Biochemist: The target is a DUF1795 domain-containing protein from unclassified Cyanobacteriota, possibly just one domain of it, and the binder is a nanobody.

Target sequence: MGPVSAPENWQVEPCVNDVLLCVEANGELMGTVERFSYPVSEVNLPEIPTPGAEREFLQAWVADHYGTIERDRTMADPNLTFTSEPPQDIAVGSLPGLRYGYTVTHPNGALFDRGIGYVATDGDQVYVFVTGVISGDPTGSFSDEAAVEAFAPHLDTIIQGLQL

Starting nanobody: QVQLVESGGGLVQAGGSLRLSCAASGSLEDYRLTGWYRQAPGKQRELVAAITVRGKTNYADSVKGRFTLSRDNAKNTVYLQMNSLKPEDTAVYYCNVMNSLSYWGQGTQVTVSS

Modelled complex:
Amino acid sequence: MGPVSAPENWQVEPCVNDVLLCVEANGELMGTVERFSYPVSEVNLPEIPTPGAEREFLQAWVADHYGTIERDRTMADPNLTFTSEPPQDIAVGSLPGLRYGYTVTHPNGALFDRGIGYVATDGDQVYVFVTGVISGDPTGSFSDEAAVEAFAPHLDTIIQGLQL
Amino acid sequence: QVQLVESGGGLVQAGGSLRLSCAASGSLEDYRLTGWYRQAPGKQRELVAAITVRGKTNYADSVKGRFTLSRDNAKNTVYLQMNSLKPEDTAVYYCNVMNSLSYWGQGTQVTVSS
């Protein structure tokens, strides 16, 4: 993969409501970031995000989330391969969080899609941001892996600076 | 989970027109893409037309100039106006909305006879 400069002058704002963030450059939609949040009470996991145990909870959340995505993709095409990355610590606003990532490939190794996500908790709410690329999606999230890789350092910065 | 219900399929002579509708149980503005795919027997499902949350449309080359995608966000409905239909347009047409996960309708059959 050759070097890719991060795009300058990109702006991130809600598309219509709080569910999607639109990433725009010069008035054109370059990609989207899915945003959602929900109460910890709605999470069906044995781990609970008490003070000092937020990371253990988030790790369990990511593992469960990877399983959900894998089932979704392989139910549509059982020949697809799901590969996940170990989550990495990153601040989400003032909250400790995890950055996670996955790749879905065809049997020949060609990309089906790739996801990048961020999850955090304040003990009451779970906050999630997800973006990526879907192969053959010319108008959706990001147009290709190079575009999402160029954006990812900016997204990390934006995520760390959030006011939750 | 959003539910999608397609309607408007059927049998039509070559050169004719059909209008497909897809009613969603929730807001289409919650999805980065809304659109239509089709699958002919023995072929893979392929994109026909999609519209972004900001309203930009994209069409498969094989349907450009003949098909028009439109969206009514107040009614949570997306439409596909299909004109100048050809036998190769025969397929099951699926409504789709997508973010990190994709959601599909059950499909509606379009058959174009020569």
């Amino acid at each position: 993969m050759g070097p890719v400069s991060a795009p300058e002058n990109w702006q991130v704002e809600p598309c219509v409501n709080d569910v999607l963030l639109c990433v725009e450059a010069n008035g054109e939609l370059m990609g989207t970031v899915e945003r959602f949040s929900y109460p910890v009470s709605e999470v069906n996991l044995p781990e609970i995000p008490t003070p000092g145990a937020e990371r253990e909870f988030l790790q369990a959340w990511v593992a469960d989330h990877y399983g959900t995505i894998e089932r979704d993709r392989t139910m549509a095409d059982p020949n697809l391969t799901f590969t996940s990355e170990p989550p990495q610590d990153i601040a989400v606003g003032s909250l400790p969080g995890l950055r996670y990532g996955y790749t879905v490939t065809h049997p020949n190794g060609a990309l089906f899609d790739r996801g990048i996500g961020y999850v955090a908790t304040d003990g009451d709410q779970v906050y999630v941001f997800v973006t990526g690329v879907i192969s053959g999606d010319p108008t959706g999230s990001f147009s290709d892996e190079a575009a999402v890789e160029a954006f990812a350092p900016h997204l990390d910065t934006i995520i760390q600076g959030l006011q939750l | 989970q959003v539910q999608l219900v397609e309607s408007g399929g059927g049998l039509v002579q070559a050169g004719g027109s059909l209008r497909l509708s897809c009613a969603a149980s929730g807001s289409l503005e919650d999805y980065r893409l809304t659109g239509w795919y089709r699958q002919a027997p023995g072929k893979q499902r392929e994109l026909v037309a999609a519209i972004t949350v900001r309203g930009k449309t994209n069409y498969a080359d094989s349907v450009k100039g003949r098909f028009t995608l439109s969206r009514d966000n107040a009614k949570n409905t997306v439409y596909l106006q299909m004109n100048s239909l050809k036998p190769e347009d025969t397929a099951v047409y699926y409504c789709n909305v997508m973010n990190s996960l994709s959601y599909w309708g059950q499909g509606t059959q379009v058959t174009v006879s020569s």

Where do they meet?

Structural biologist: On a face of target strands bordered by loops and a helix. Every structure and outcome here is computed rather than measured, with binding predicted from how a model scores the interface. Numbering is sequential along each chain, not an antibody scheme.

At the start, the binder's CDR1 lies by target V16, N17 and L20. In CDR2, R54 forms salt bridges with target E13 and E24, and in CDR3, S100 hydrogen-bonds to target E34 and R73. Each step is compared with the parent, the best design so far.

Biochemist: What do the binder replacements R32Q, N58Y and N99R do together?

Structural biologist: Predicted affinity falls. In the parent, R32 rests against target L20, T32 and S141, N58 against target P138, and N99 against target E34. The variant cannot be placed reliably, so its contacts are unknown and no one replacement can be blamed. The parent stays.

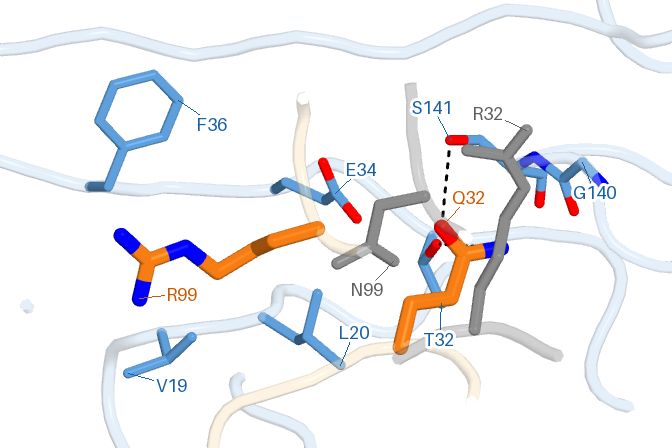
R32Q and N99R near target L20, T32, E34 and S141, with old side chains gray, new ones orange and target residues blue. Dashes in these pictures mark polar contacts in a single prediction; the discussion ignores those that don't recur across predictions.

Biochemist: And E29M alone?

Structural biologist: It is inferior by the score and is dropped. E29, in CDR1, lies against target V16. Methionine might seem a natural partner for valine, but the variant's pose is uncertain, so contacts cannot explain the result.

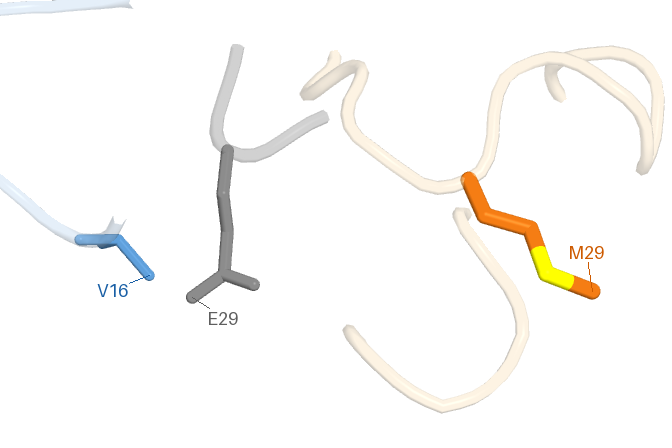
E29M beside target V16, with the variant laid onto the parent's pose.

Biochemist: What about D30N, T52N and M98R?

Structural biologist: The modelled interface improves greatly, and this becomes the parent. In CDR3, M98 only grazes target I134, whereas R98 packs against it and forms a salt bridge with target D113, despite the nearby positive charge of target R73. In CDR2, N52 keeps threonine's contact with target T139 and adds target L29. N30 retains aspartate's contacts with target N17 and V19. Elsewhere, binder R32 reaches target I134, while binder L47 and N58 gain interactions with target P138. The credit belongs to the group.

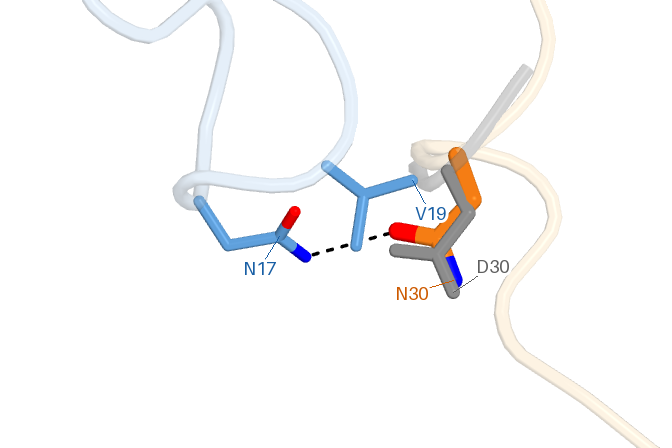
D30N beside target N17 and V19.

Biochemist: How does N58G fare?

Structural biologist: It is predicted to bind more tightly and is carried forward. N58, in CDR2, presses on target P138 and hydrogen-bonds to its backbone, while glycine merely brushes target P138 and T139. Lost contacts don't explain a gain; perhaps glycine relieves crowding or backbone strain beside this loop.

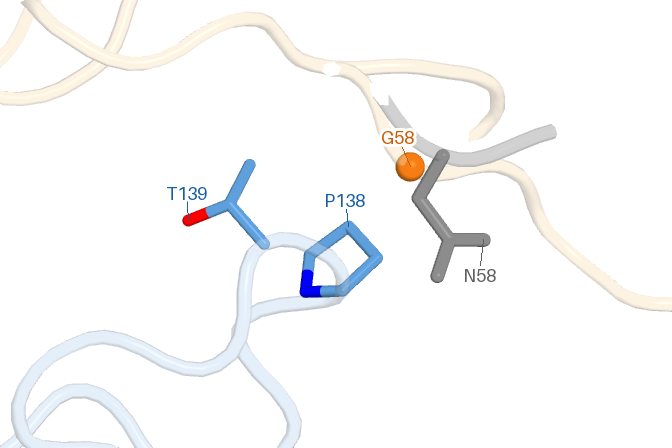
N58G next to target P138 and T139.

Biochemist: What happens with N30K?

Structural biologist: Predicted affinity is about the same, so N30 stays. Lysine still touches target V19 but gives up the hydrogen bond to target N17, which suggests that bond is dispensable. Binder L33 gains target I134, and binder L101 loses target T68.

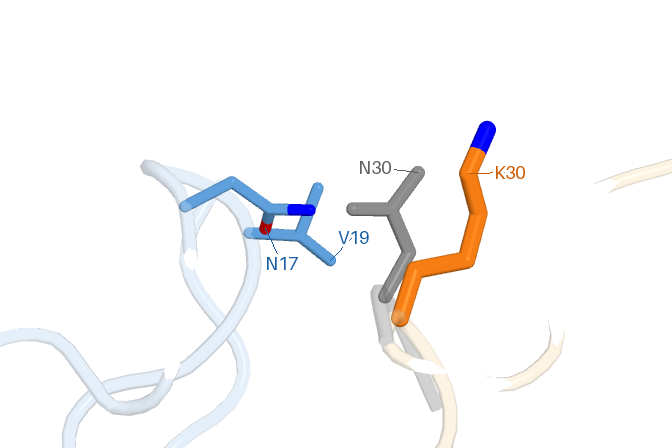
N30K with target N17 and V19.

Biochemist: And E29S, L33A and S100Y in one step?

Structural biologist: The modelled interface deteriorates, and the parent stands. Binder Y100 keeps the backbone hydrogen bonds to target E34 and R73 and reaches target F36, H65 and I69, but loses serine's side-chain bond to E34. In CDR1, A33 loses leucine's contact with target D137, while S29 still meets target V16. Binder R32 also trades target G132 and I134 for a salt bridge with E34. The losses may outweigh the added aromatic packing.

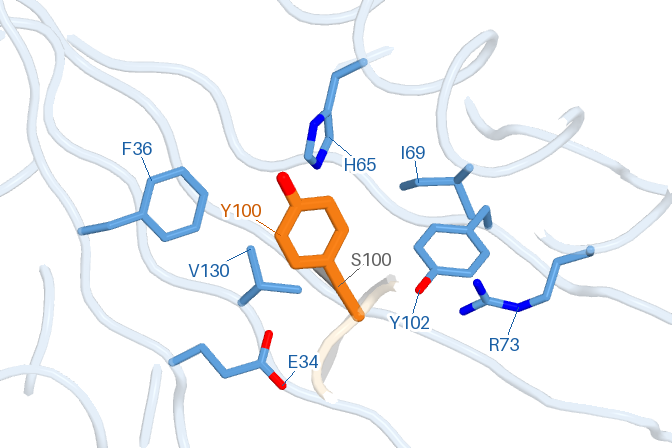
S100Y among target E34, F36, H65, I69, R73 and V130.

Biochemist: What does N52Q do?

Structural biologist: That variant is predicted to bind more weakly, so N52 remains. Glutamine offers the same amide on a longer arm, keeping target T139 and reaching target L29, which this parent's N52 no longer contacts. The contacts give no clear reason, though a more flexible side chain may cost more to hold in place.

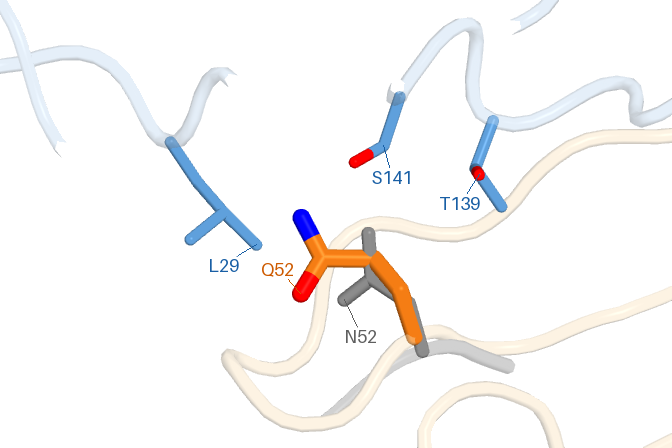
N52Q near target L29, T139 and S141.

Biochemist: And N30D, restoring the starting residue?

Structural biologist: The two are roughly level by the score, and N30 is retained. Amide and carboxylate both hydrogen-bond to target N17 and lie against target V19. The earlier large gain therefore probably comes from T52N, M98R or both.

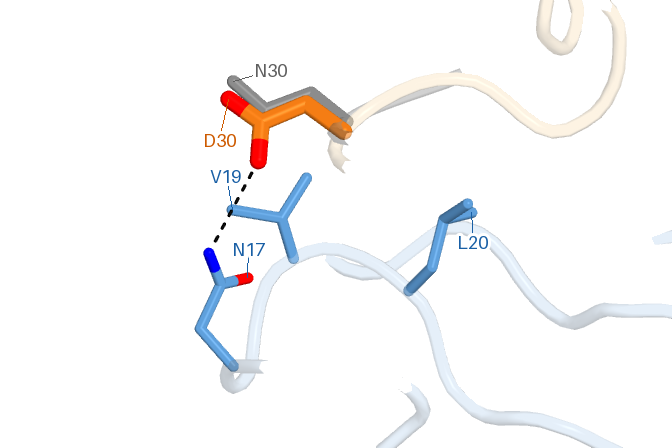
N30D beside target N17, V19 and L20.

Biochemist: How about E29D, L33F and K56R?

Structural biologist: Predicted affinity falls, and none is kept. In CDR2, K56 lies along target T139 and hydrogen-bonds to its backbone, whereas arginine hardly reaches it. F33 keeps target D137 and adds target I134, and D29 stays on target V16. The lost hydrogen bond is a plausible cause, but it isn't isolated.

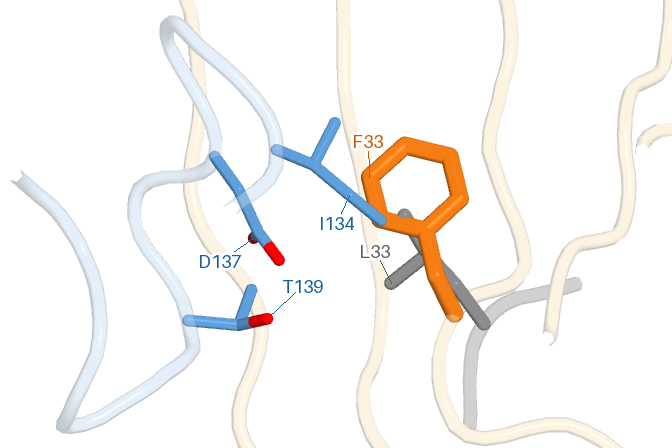
L33F near target I134, D137 and T139.

Biochemist: What comes of T57I, R98N and S102Y?

Structural biologist: Predicted affinity rises, and all three enter the parent. In CDR3, S102 offers only a backbone hydrogen bond to target D72. Tyrosine keeps that, lays its ring against target R73, F112 and D113, and hydrogen-bonds to D113. N98 surrenders the salt bridge to that aspartate and most contact with target I134, but also removes a positive charge near target R73. Tyrosine may thus engage D113 without the repulsion. Binder position 57 stays peripheral, and framework Q44 gains contact with target H106.

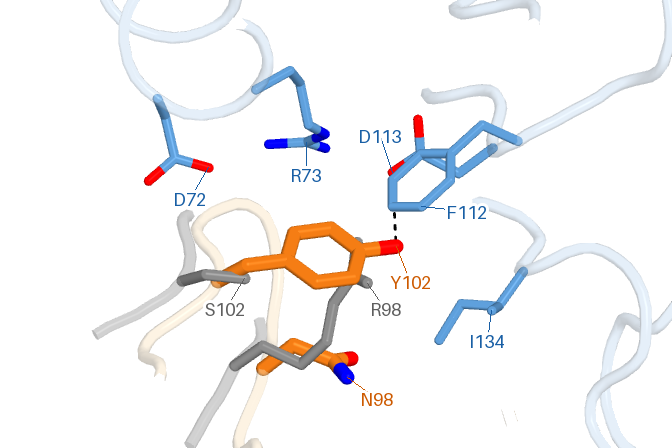
S102Y and R98N with target D72, R73, F112, D113 and I134.

Biochemist: What is the effect of combining E29S, R32V and K56L?

Structural biologist: The variant is predicted to bind more weakly and is set aside. In CDR1, V32 touches target L20 in place of arginine's partners, target T32 and I134. L56 remains against target T139, but its hydrocarbon side chain cannot make lysine's hydrogen bond. S29 keeps target V16, and binder N52 gains a bond to target T139 while losing target L29. Any of the replacements could contribute.

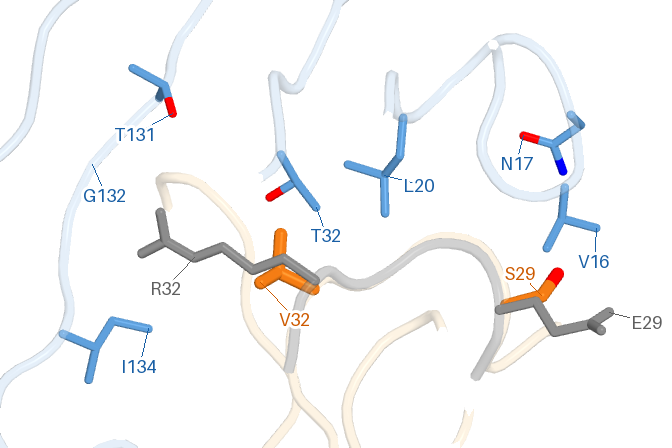
R32V and E29S near target V16, L20, T32 and I134.

Biochemist: And the binder's Y102R on its own?

Structural biologist: It is inferior by the score, so tyrosine stays. Arginine preserves the backbone bond to target D72 and the packing with target R73 and F112, and forms a salt bridge with target D113. Binder R32 also gains a hydrogen bond to the backbone of target G132. However, R102 brings like charge close to target R73. A neutral aromatic ring seems to suit this patch of mixed charges better.

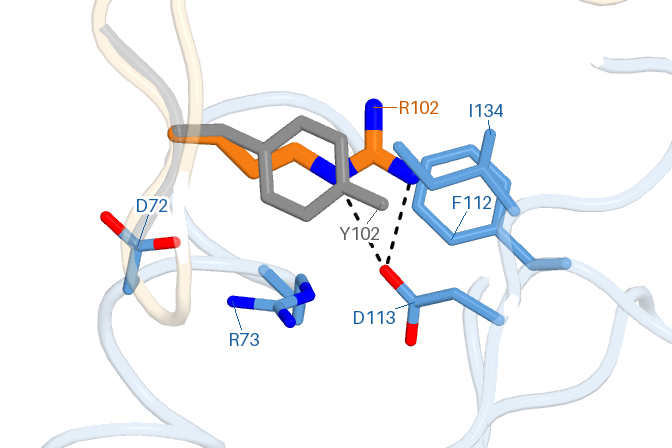
Y102R among target D72, R73, F112 and D113.

Biochemist: What about R32S, R54K and Y59D?

Structural biologist: Predicted binding is essentially unchanged, and the parent stays. S32 loses target I134 but hydrogen-bonds to target T32. K54 keeps the salt bridge to target E24 and the packing with target C22 and L29, while losing arginine's links to target E13 and C15. Binder position 59 skims target P138 either way. Neither arginine appears indispensable, though the replacements could offset one another.

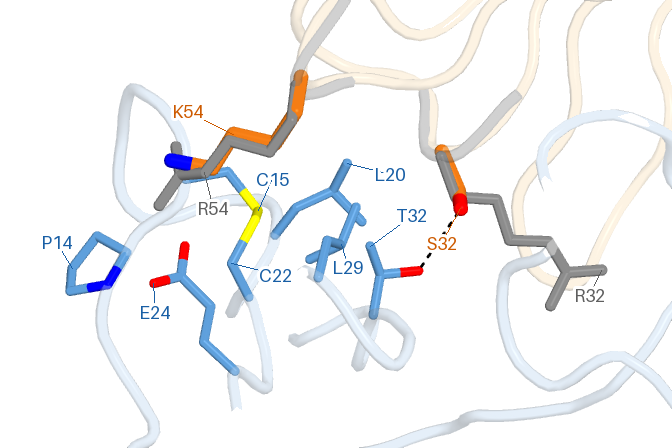
R54K and R32S near target C15, C22, E24, L29 and T32.

Biochemist: How do Y31P, L33R and Y59F fare?

Structural biologist: The modelled interface deteriorates, so they are discarded. R33 keeps target I134 and turns leucine's contact with target D137 into a salt bridge. Binder positions 31 and 59 remain marginal, but binder E29, R32 and A50 lose target V16, I134 and P138, respectively. Proline may distort CDR1, or arginine may fit poorly.

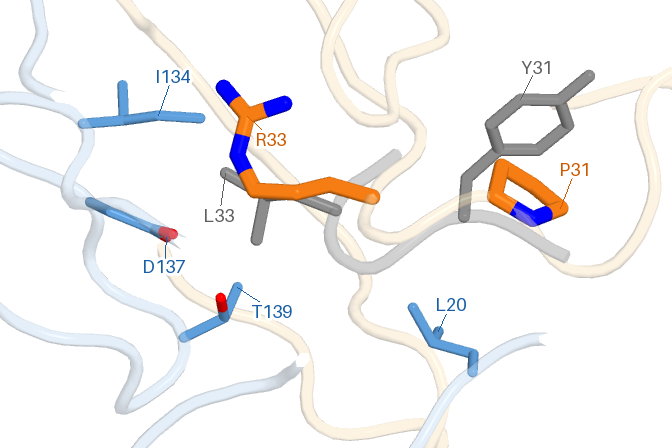
L33R and Y31P with target L20, I134, D137 and T139.

Biochemist: And Y59F by itself?

Structural biologist: Predicted affinity holds steady, and Y59 is retained. Either ring only grazes target P138, so the hydroxyl seems unimportant. That points to Y31P, L33R or both in the previous step.

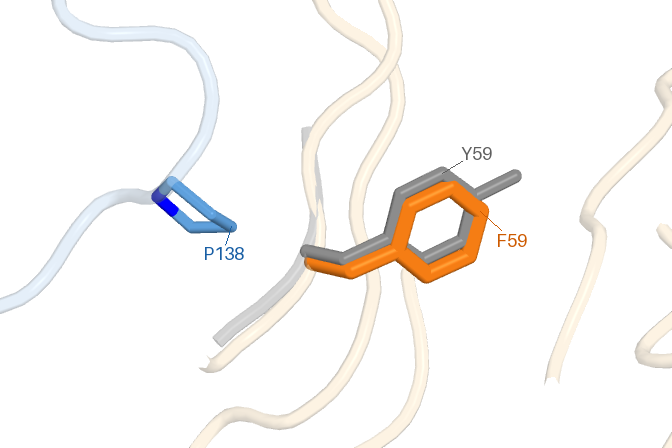
Y59F beside target P138.

Biochemist: What do N30D, G58N and Y102S do?

Structural biologist: The variant is inferior by the score, and the parent stands. S102 keeps the backbone bond to target D72 but loses tyrosine's contacts with target R73, F112 and D113. N58 again presses on target P138, while binder Q44 and L47 lose target H106 and P138. D30 still bonds to target N17. Earlier single replacements suggest that positions 58 and 102 matter more here than 30.

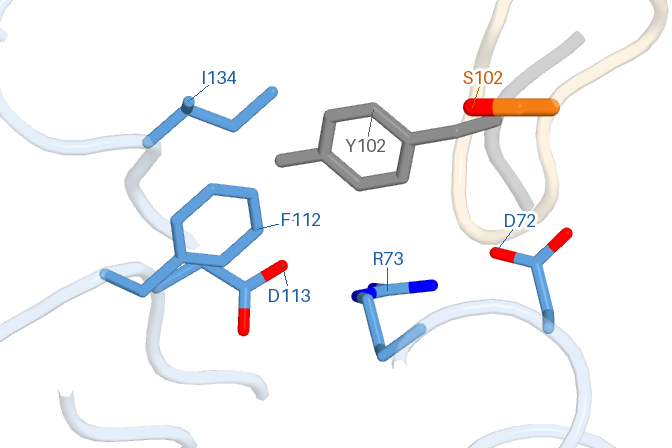
Y102S near target D72, R73, F112 and D113.

Biochemist: Which design is best overall?

Structural biologist: The current parent, carrying D30N, T52N, T57I, N58G, M98N and S102Y. It is far superior to the start by the score, and its interface is confidently predicted.

Final sequence: QVQLVESGGGLVQAGGSLRLSCAASGSLENYRLTGWYRQAPGKQRELVAAINVRGKIGYADSVKGRFTLSRDNAKNTVYLQMNSLKPEDTAVYYCNVNNSLYYWGQGTQVTVSS

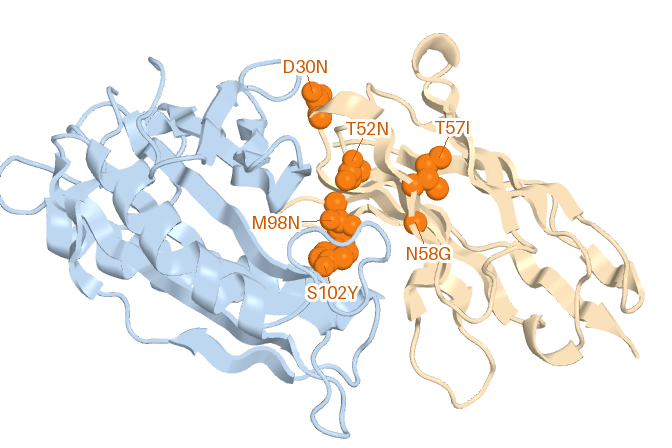
The final complex, with the target pale blue, the binder pale orange and side chains that differ from the start as orange spheres.

Biochemist: So what does this target want from a binder?

Structural biologist: The predictions favor a CDR3 whose backbone hydrogen-bonds to target E34, D72 and R73, with a small hydroxyl side chain at binder position 100 and tyrosine at 102 against target R73, F112 and D113. In CDR2, they favor asparagine over glutamine at 52 and glycine over asparagine at 58. Grouped replacements more tentatively support lysine at 56, bonding to target T139, and leucine at 33 in CDR1. Binder position 54 pairs a positive charge with target E24, and either arginine or lysine may serve. Binder positions 30 and 59 tolerate the alternatives tried.

The predictions disfavor methionine at binder position 29, arginine at 102 and possibly proline at 31. They also caution against adding contacts for their own sake, since extra packing or a new salt bridge repeatedly accompanies weaker predicted binding.